# Side-chain replacements in a nanobody designed against a PilZ domain

The target is a PilZ domain-containing protein from a Gammaproteobacteria bacterium, and the sequence used may represent just one domain of it.

Target: MEKRWNERKQIQINAMINSTETLISGKTDNIGMGGMYLKIAPGINIHSQHTISVSLSDGDDTVTFKSRIIRVDNDGLALKFADYSPEMLGMLRKLLMDEVDTRARLN

Starting nanobody (VHH): QVQLQESGGGLVQAGGSLRLSCAASGSISSSNLVGWYRQAPGKEREQVAGILGRSLTNYADSVKGRFTISRDNDTVYLQMNSLKPEDTAVYYCAAALREDEVITPRSDYWGQGTQVTVSS

This is the structural model for those sequences.
């Protein structure tokens, strides 16, 4: 149970990050139930512990992931999700169920 | 040289609506990333909303559900509904010049700003 909540899927989805000072384009590197890692242009000055909004597309719809910045790397951000919405949970389940297909053969 | 021009600001009562426009001269659409910012007296400039391409949008928490950003060719709009006195500020639009895809308070392509004043 805990292991499924910590699992991350390696997937590249275009992302837009909206923070109090900076609007940034980037891509996911990985995403799980509790957070994601975003790749962004190097050298962007952004502060950890800020709450930001990250918009992702599932092809047809935009889903916004309210997130807290946990760590700022030179070319990436580690994010923890907050304020889960039905749309957000729906997208996460859709993305992460593809990781479970090989396990589902045992069930 | 790309120039940005905001319009649509003014004085409105709380609960009212305004629609801001950001028009560009030249090739702003090639940048794909456009944002609205605001600055109230005595405060730092803050992001309000952003749009990447035609449809990928993002909003500041303080305006989510009340403001809508949209785009039509080289014009970007901010529809502001259910306005509050706290929304009083000069509103600026900005665009990323290149594929570096970052807009900061010191970005290269700022407009001149349009005043929005919301009275109680």
């Amino acid at each position: 149970m805990e292991k499924r909540w910590n699992e991350r899927k390696q997937i590249q989805i275009n992302a837009m990050i909206n923070s109090t000072e900076t609007l940034i384009s980037g891509k996911t590197d990985n995403i799980g139930m509790g957070g994601m890692y975003l790749k962004i242009a190097p050298g962007i000055n952004i502060h950890s512990q800020h709450t930001i909004s990250v918009s992702l597309s599932d092809g047809d719809d935009t889903v916004t992931f309210k997130s807290r910045i946990i760590r700022v790397d030179n070319d990436g951000l580690a994010l923890k999700f907050a304020d889960y919405s039905p749309e957000m949970l729906g997208m996460l389940r859709k993305l992460l169920m593809d990781e479970v297909d090989t396990r589902a053969r045992l069930n | 040289q790309v120039q940005l021009q905001e319009s649509g600001g003014g004085l409105v009562q709380a609960g009212g609506s305004l629609r801001l426009s950001c028009a560009a001269s030249g090739s702003i659409s090639s940048s794909n990333l456009v944002g609205w910012y605001r600055q109230a007296p005595g405060k730092e400039r803050e992001q309000v909303a952003g749009i990447l391409g035609r449809s990928l949008t993002n909003y500041a928490d303080s305006v989510k559900g009340r403001f809508t950003i949209s785009r039509d060719n080289d014009t970007v709009y901010l529809q502001m509904n259910s306005l509050k006195p706290e929304d009083t500020a000069v509103y600026y639009c900005a665009a990323a010049l290149r594929e570096d895809e970052v807009i900061t308070p010191r970005s290269d392509y700022w407009g001149q700003g349009t005043q929005v004043t919301v009275s109680s």

Residues are numbered sequentially along each chain, without an antibody numbering scheme. The site consists mainly of target strands, including Asn14 to Met16, Asn18, Thr22 to Ser25, Ser55 to Ser57 and Thr62, with loop residues such as Glu21, Ala41 and Ile44 around them.

In the starting model, the nanobody's CDR3 runs alongside one strand, with Glu101 and Ile103 forming main-chain hydrogen bonds to target Ser25 and Leu23. Its neighboring Val102 and Pro105 rest against target Ile44 and Glu21. Leu33 of CDR1 covers target Met16 and Leu23, while Leu56 of CDR2 meets target Ala15, Met16, Ser55 and Thr62.

All structures and binding outcomes here come from computational prediction, and none has been measured. Each candidate carries replacements in the nanobody and is compared with the working design, the best sequence found up to that point.

## Candidate 1: Asp100Asn + Glu101Gly

With Asp100Asn + Glu101Gly in CDR3, predicted affinity rises. Gly101 keeps the main-chain pairing with target Ser25. The glutamate's side-chain hydrogen bond disappears, but the backbones of nanobody Gly101 and Glu99 each supply a new bond to that serine. Asn100 only grazes target Ser25, Gly26 and Ala41, much as the aspartate grazed Ala41. Glycine may let the loop settle against the strand, although the paired change prevents assigning credit. Both replacements enter the working design.

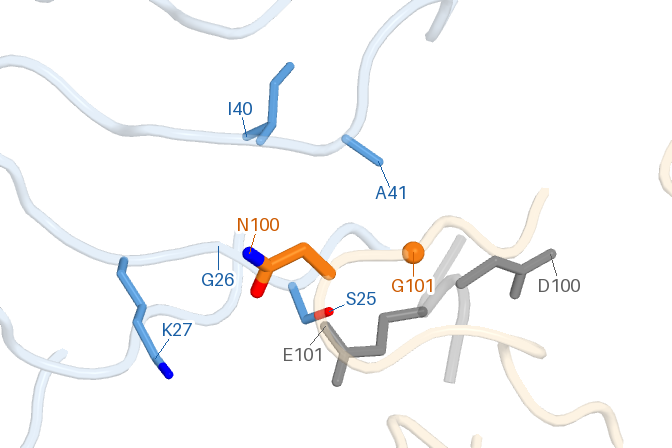
Asp100Asn + Glu101Gly near target Ser25, Gly26 and Ala41, with old side chains in gray, new ones in orange and target residues in blue. Each close-up shows one of several predicted models, with close polar atoms joined by dashes; only those that persist from model to model count as bonds in the text.

## Candidate 2: Gly101Asn + Val102Trp

Gly101Asn + Val102Trp scores below the working design. Val102 lay against target Ile24 and Ile44, whereas the much larger tryptophan lies against Lys39 and Ile40, and the nanobody changes position. Framework Tyr37 gains contacts with target Thr22 and Leu23, but nanobody residues 99 and 101 lose their hydrogen bonds to Ser25. A plausible reading is that the added bulk displaces CDR3 from the strand. Neither replacement is kept.

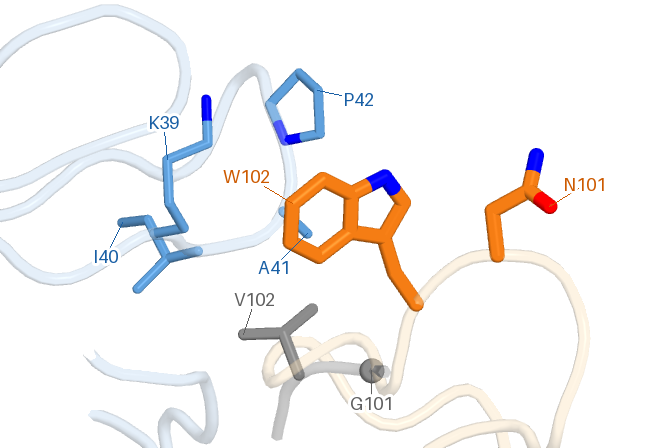
Gly101Asn + Val102Trp near target Lys39, Ile40 and Ala41, with the old binder overlaid on the new pose.

## Candidate 3: Arg98Gln

Arg98Gln leaves predicted affinity essentially unchanged. Neither side chain at this CDR3 position makes lasting contact with the target, which probably explains why the positive charge is dispensable. Framework Tyr37 and Gln47 gain contact with target Leu23, to no evident benefit. The working design retains arginine.

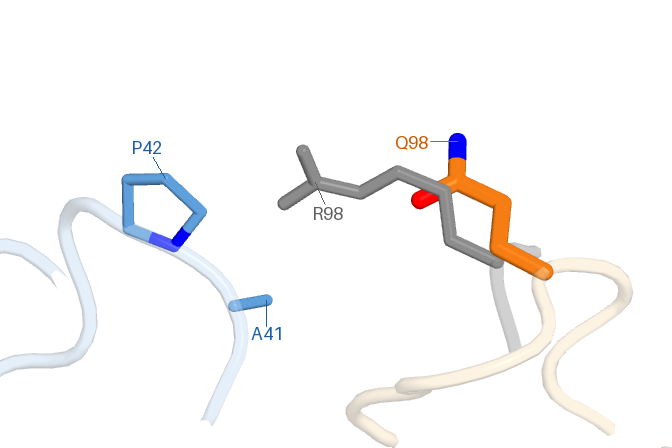
Arg98Gln, shown with target Ala41 and Pro42.

## Candidate 4: Leu33Glu + Pro105Val

The calculation strongly disfavors Leu33Glu + Pro105Val and finds no reliable binding arrangement. In the working design, Leu33 covers target Met16, Leu23, Ile24 and Ser25, and Pro105 rests against target Glu21. Burying a carboxylate on that largely nonpolar patch would be costly, and removing proline could loosen CDR3. Either might account for the result, and both replacements are dropped.

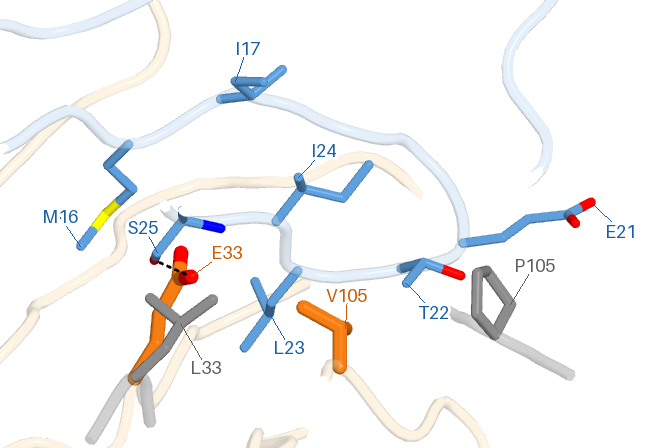
Leu33Glu + Pro105Val with target Met16, Glu21 and Leu23 to Ser25.

## Candidate 5: Asp108Gly

Predicted affinity rises with Asp108Gly, near the end of CDR3. Neither aspartate nor glycine holds a contact with the target, so the contacts do not explain the gain. An indirect effect on the shape of the loop is possible, since glycine permits backbone angles that other residues resist. Gly108 joins the working design.

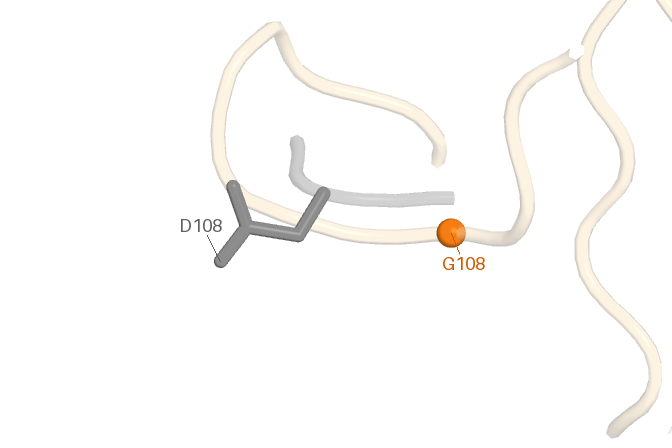
Asp108Gly, with the old binder overlaid on the new pose and no target residue near enough to draw.

## Candidate 6: Leu33Tyr + Gly50Phe

Leu33Tyr + Gly50Phe is computed to be highly unfavorable, and the complex cannot be modelled with confidence. Leu33 normally sits against target Met16, Leu23 and Ile24, while Gly50 of CDR2 just brushes Met16 and Leu23. The replacements direct two aromatic rings at the same patch. They suit its nonpolar character but probably exceed the available space. The working design stands.

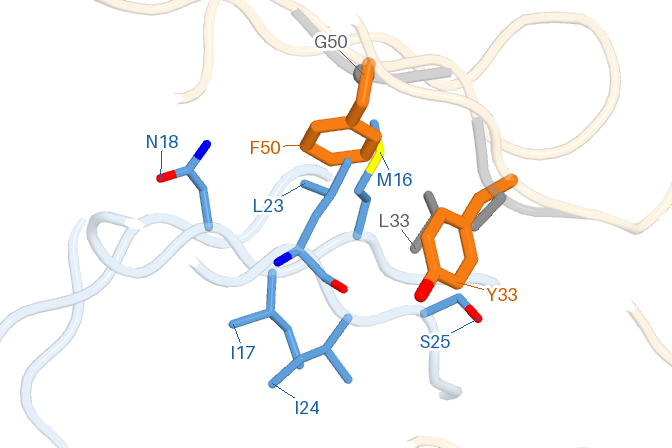
Leu33Tyr + Gly50Phe near target Met16, Leu23 and Ile24, with the variant overlaid on the earlier design's pose.

## Candidate 7: Arg98Glu

Arg98Glu scores about level with the working design and is not adopted. Like arginine and glutamine, glutamate here has no persistent target partner. Positive, neutral and negative side chains thus give similar predictions at this position, which also argues against net charge alone as the reason for the gain from Asp108Gly.

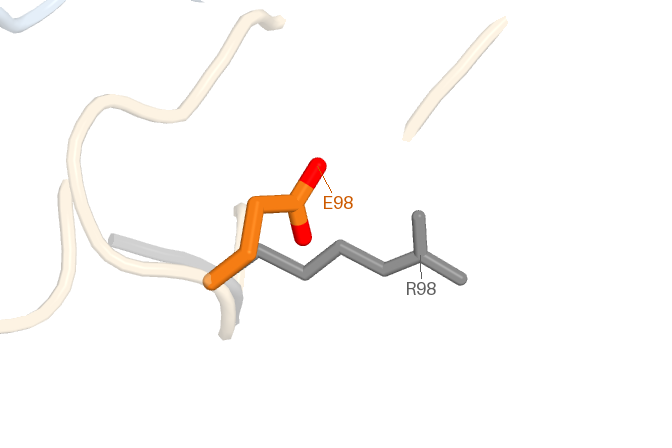
Arg98Glu, with no target residue close enough to be shown.

## Candidate 8: Ile51Tyr + Pro105Lys

With Ile51Tyr + Pro105Lys, predicted affinity falls sharply and no dependable pose emerges. Ile51 of CDR2 had only marginal contact with target Met16, and Pro105 lay against target Glu21. Lysine might seem a natural partner for that glutamate, but a salt bridge requires a loop that holds it in place. Losing proline's rigidity or crowding CDR2 with tyrosine could each be responsible. Both are discarded.

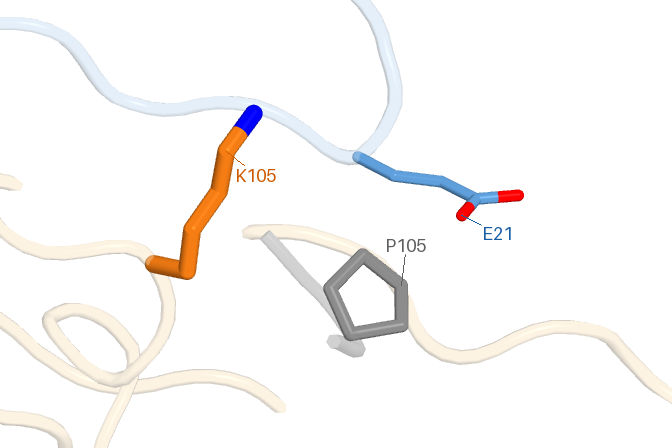
Pro105Lys beside target Glu21, with the variant overlaid on the earlier design's pose.

## Candidate 9: Asn100Asp + Arg106Thr

Asn100Asp + Arg106Thr is computed to be roughly neutral. The restored aspartate rests against target Ala41, where asparagine only skimmed Ala41 and Ser25. Position 106 of CDR3 stays free of the target with either residue. This hints that Gly101 mattered more than Asn100 in candidate 1, although the accompanying threonine leaves that uncertain. The working design keeps Asn100 and Arg106.

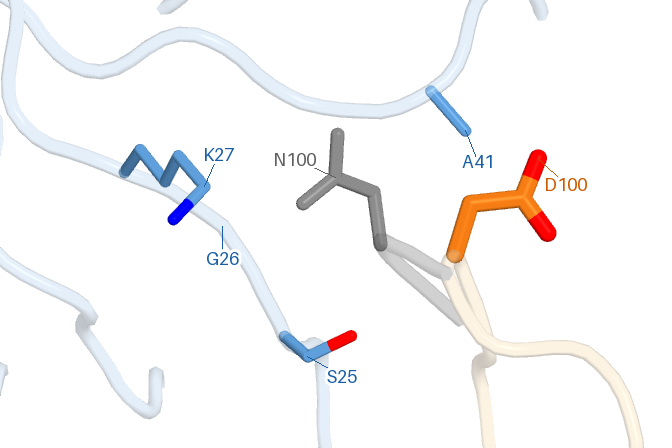
Asn100Asp with target Ser25, Gly26, Lys27 and Ala41.

## Candidate 10: Asn100Gln + Gly101Tyr

The calculation disfavors Asn100Gln + Gly101Tyr. Glutamine gives up the light contacts that asparagine made with target Ser25 and Ala41. Tyr101 preserves the main-chain pairing with Ser25 and reaches Ala41, but lacks the additional hydrogen bond made by the glycine backbone. The ring may hinder close approach to the strand, though its effect cannot be separated from that of glutamine. Neither replacement is retained.

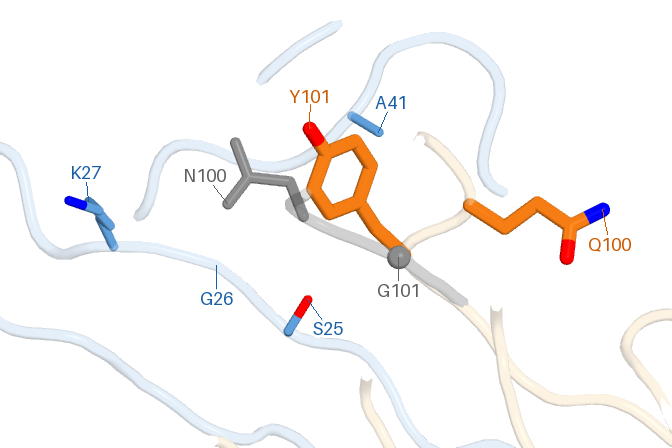
Asn100Gln + Gly101Tyr near target Ser25, Gly26, Lys27 and Ala41.

## Candidate 11: Ile103Val

Predicted affinity falls with Ile103Val. Valine maintains the main-chain hydrogen bond to target Leu23 but loses the nonpolar contact that isoleucine made with the same residue. Both side chains are beta-branched and well suited to strands, and they differ by a single methylene group. The loss therefore most likely reflects reach: pairing the backbones is worth more when the side chains also meet. Ile103 stays.

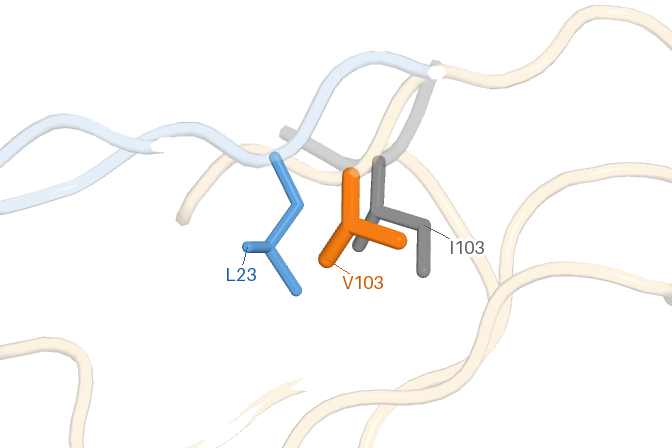
Ile103Val next to target Leu23.

## Candidate 12: Leu56Tyr

Leu56Tyr in CDR2 scores far below the working design. The leucine nestled among target Asn14, Ala15, Met16, Ser55, Leu56 and Thr62. Tyrosine forms hydrogen bonds to the target backbone at Asn14, Met16 and Ser55 and reaches Ser57, but no longer lies against target Leu56 or Thr62. The nanobody moves, its Leu52 leaves target Ser25, and Gly101 loses its additional bond there. The new hydrogen bonds apparently cannot repay a poorer fit, and leucine is kept.

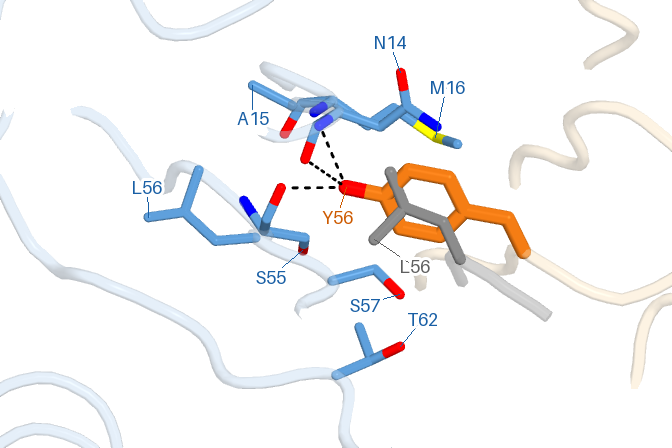
Leu56Tyr among target Asn14 to Met16, Ser55 to Ser57 and Thr62.

## Candidate 13: Leu33Arg + Gly50Arg

Leu33Arg + Gly50Arg is strongly disfavored by the calculation, which cannot place the nanobody reliably. Both positions face target Met16 and Leu23, the leucine closely and the glycine only lightly. Arginine is long and charged, and this nonpolar patch offers little to compensate for stripping away its water. Size and charge may both contribute. The pair is not carried forward.

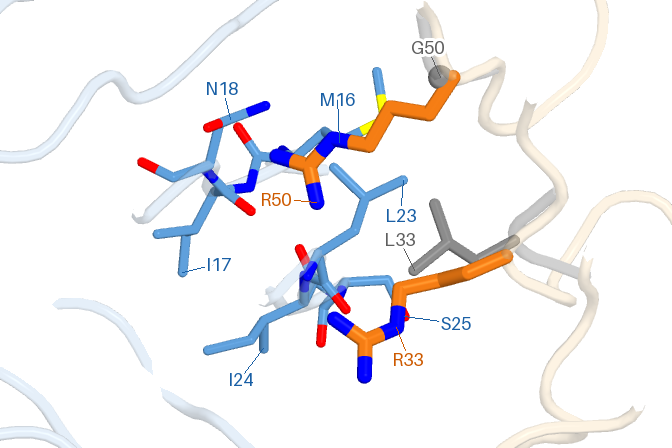
Leu33Arg + Gly50Arg near target Met16, Leu23 and Ile24, with the variant overlaid on the earlier design's pose.

## Candidate 14: Ile103Arg

Predicted affinity falls steeply with Ile103Arg alone, and no well-defined complex is obtained. Isoleucine supplied both a main-chain hydrogen bond and side-chain contact to target Leu23. Arginine has ample length but ends in a charged group. Taken with the valine result, this suggests that the position needs nonpolar bulk as well as reach. The working design is unchanged.

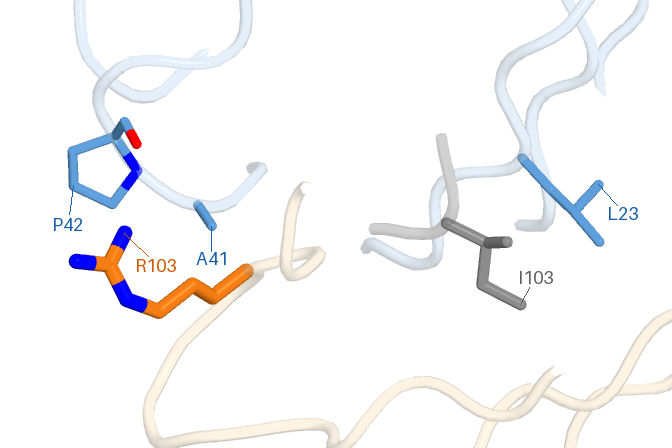
Ile103Arg with target Leu23, Ala41 and Pro42, the variant overlaid on the earlier design's pose.

## Candidate 15: Gly101Asn + Pro105Phe

Gly101Asn + Pro105Phe is computed to be very unfavorable. Asn101 keeps the main-chain pairing with target Ser25 and uses its side chain for a further hydrogen bond, much as the original glutamate did. Phe105, however, scarcely reaches target Glu21, and neighboring nanobody Thr104 loses contact with target Thr22. The lost contacts point toward the proline replacement, although no candidate tests it alone. Both replacements are set aside.

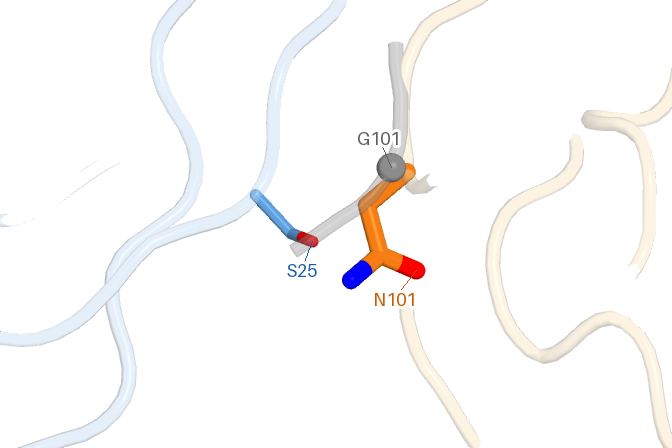
Gly101Asn beside target Ser25.

## Candidate 16: Ser31Ile + Thr104Ser

Ser31Ile + Thr104Ser scores above the working design. Position 31 in CDR1 has no sustained target contact before or after, and Ser104 in CDR3 lies against target Thr22 as threonine did. Gly101 even loses its additional hydrogen bond to target Ser25 while keeping the main-chain pairing, so that extra bond appears nonessential. The contacts neither explain the gain nor show which replacement produces it. Both become part of the working design.

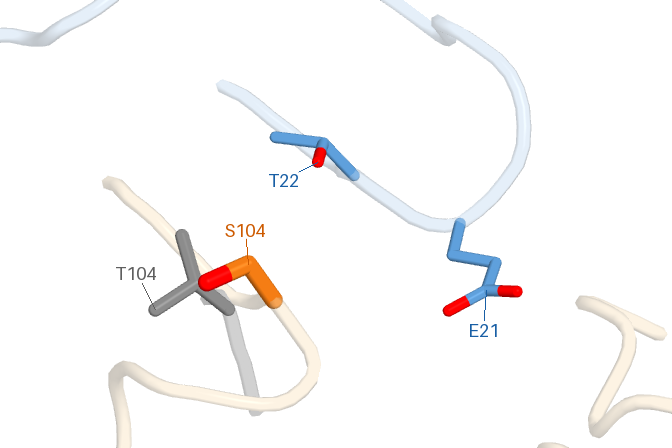
Thr104Ser with target Glu21 and Thr22.

## Candidate 17: Leu33Tyr

On its own, Leu33Tyr makes predicted affinity fall sharply, leaving no trustworthy pose. This isolates one half of candidate 6 and shows that tyrosine is damaging even with Gly50 intact. Leucine's fit against target Met16, Leu23 and Ile24 probably leaves little room for a rigid ring with a polar tip. Leu33 is retained.

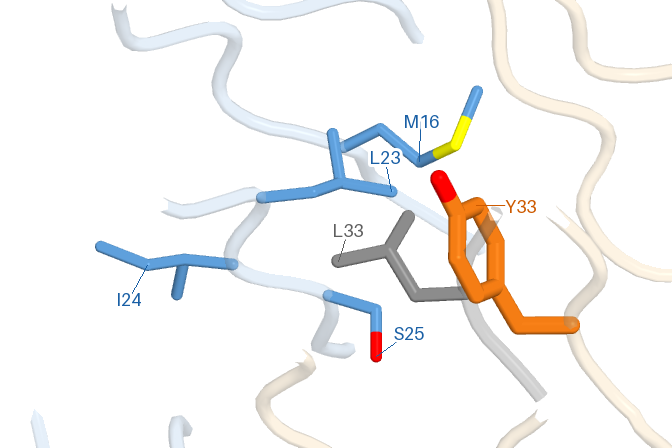
Leu33Tyr near target Met16 and Leu23 to Ser25, with the variant overlaid on the earlier design's pose.

## Candidate 18: Leu56Tyr + Ile103Leu

Leu56Tyr + Ile103Leu scores far below the working design. Tyr56 now touches only target Asn14 and Ser57, abandoning most of the surface leucine covered, although nanobody Asn58 gains a hydrogen bond to target Ser55. Leu103 preserves both the main-chain bond and the side-chain contact with target Leu23. Since tyrosine was strongly disfavored by itself, it is the likelier cause, and the merit of Leu103 remains open. Neither is adopted.

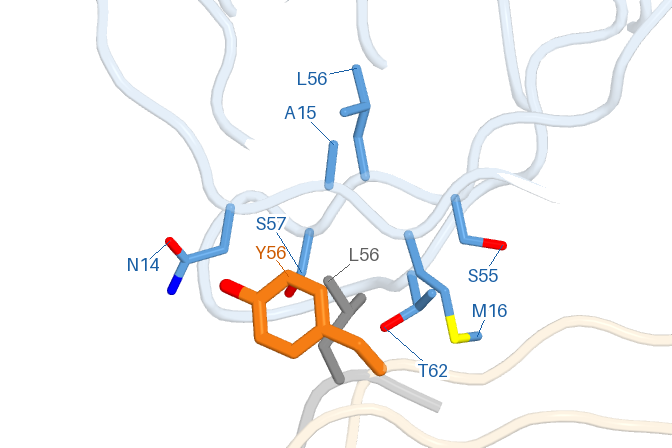
Leu56Tyr with target Asn14 to Met16, Ser55 to Ser57 and Thr62.

## Candidate 19: Gly50Ile + Asn100Val

The calculation heavily disfavors Gly50Ile + Asn100Val. Each new side chain makes more contact than its predecessor: Ile50 presses against target Met16, and Val100 meets target Ser25 to Lys27, Ile40 and Ala41. Yet the nanobody is repositioned, and its Leu33 loses target Met16, Leu23 and Ile24 altogether. Isoleucine may wedge the surfaces apart where glycine left room, though valine could also contribute. The working design keeps Gly50 and Asn100.

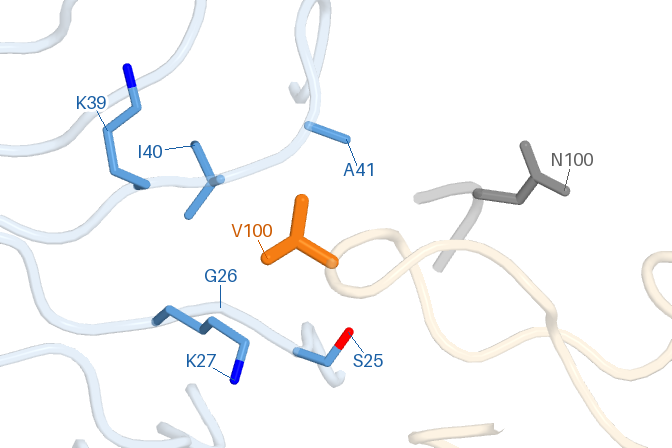
Asn100Val near target Ser25 to Lys27, Ile40 and Ala41, with the old binder overlaid on the new pose.

## The resulting design

The best design overall is candidate 16, which carries Ser31Ile + Asp100Asn + Glu101Gly + Thr104Ser + Asp108Gly. It scores far above the starting nanobody, and its modelled interface is of moderate confidence.

Final sequence: QVQLQESGGGLVQAGGSLRLSCAASGSISSINLVGWYRQAPGKEREQVAGILGRSLTNYADSVKGRFTISRDNDTVYLQMNSLKPEDTAVYYCAAALRENGVISPRSGYWGQGTQVTVSS

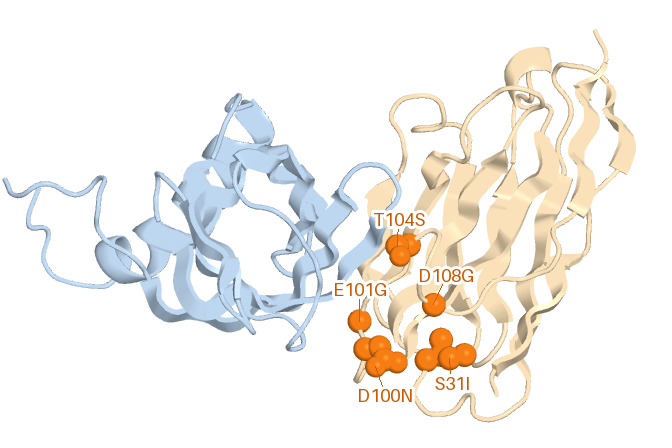
The whole final complex, with the target in pale blue, the nanobody in pale orange and side chains that differ from the start as orange spheres.

## What this target wants from a binder

The predictions favor a CDR3 that pairs its backbone with target Leu23 and Ser25. Nanobody position 103 needs a nonpolar side chain long enough to reach Leu23, and isoleucine is preferred to valine or arginine. Glycine at 101, valine at 102 against target Ile44 and proline at 105 against target Glu21 are also favored, although the evidence for each comes from paired replacements.

Beside this strand pairing, the predictions favor leucine at nanobody positions 33 and 56. The first covers target Met16, Leu23 and Ile24, and the second fits between the strands bearing target Met16 and Ser55. Tyrosine is strongly disfavored at either position. Charged residues at 33 and larger residues at 50 are also best avoided, though these were only tried in combination.

Nanobody position 98 tolerates either charge, while the gains associated with Gly108 and with Ile31 plus Ser104 have no clear explanation in the contacts. Across the series, the calculation favors preserving the close nonpolar fit and the backbone pairing over adding bulk or hydrogen bonds that displace them.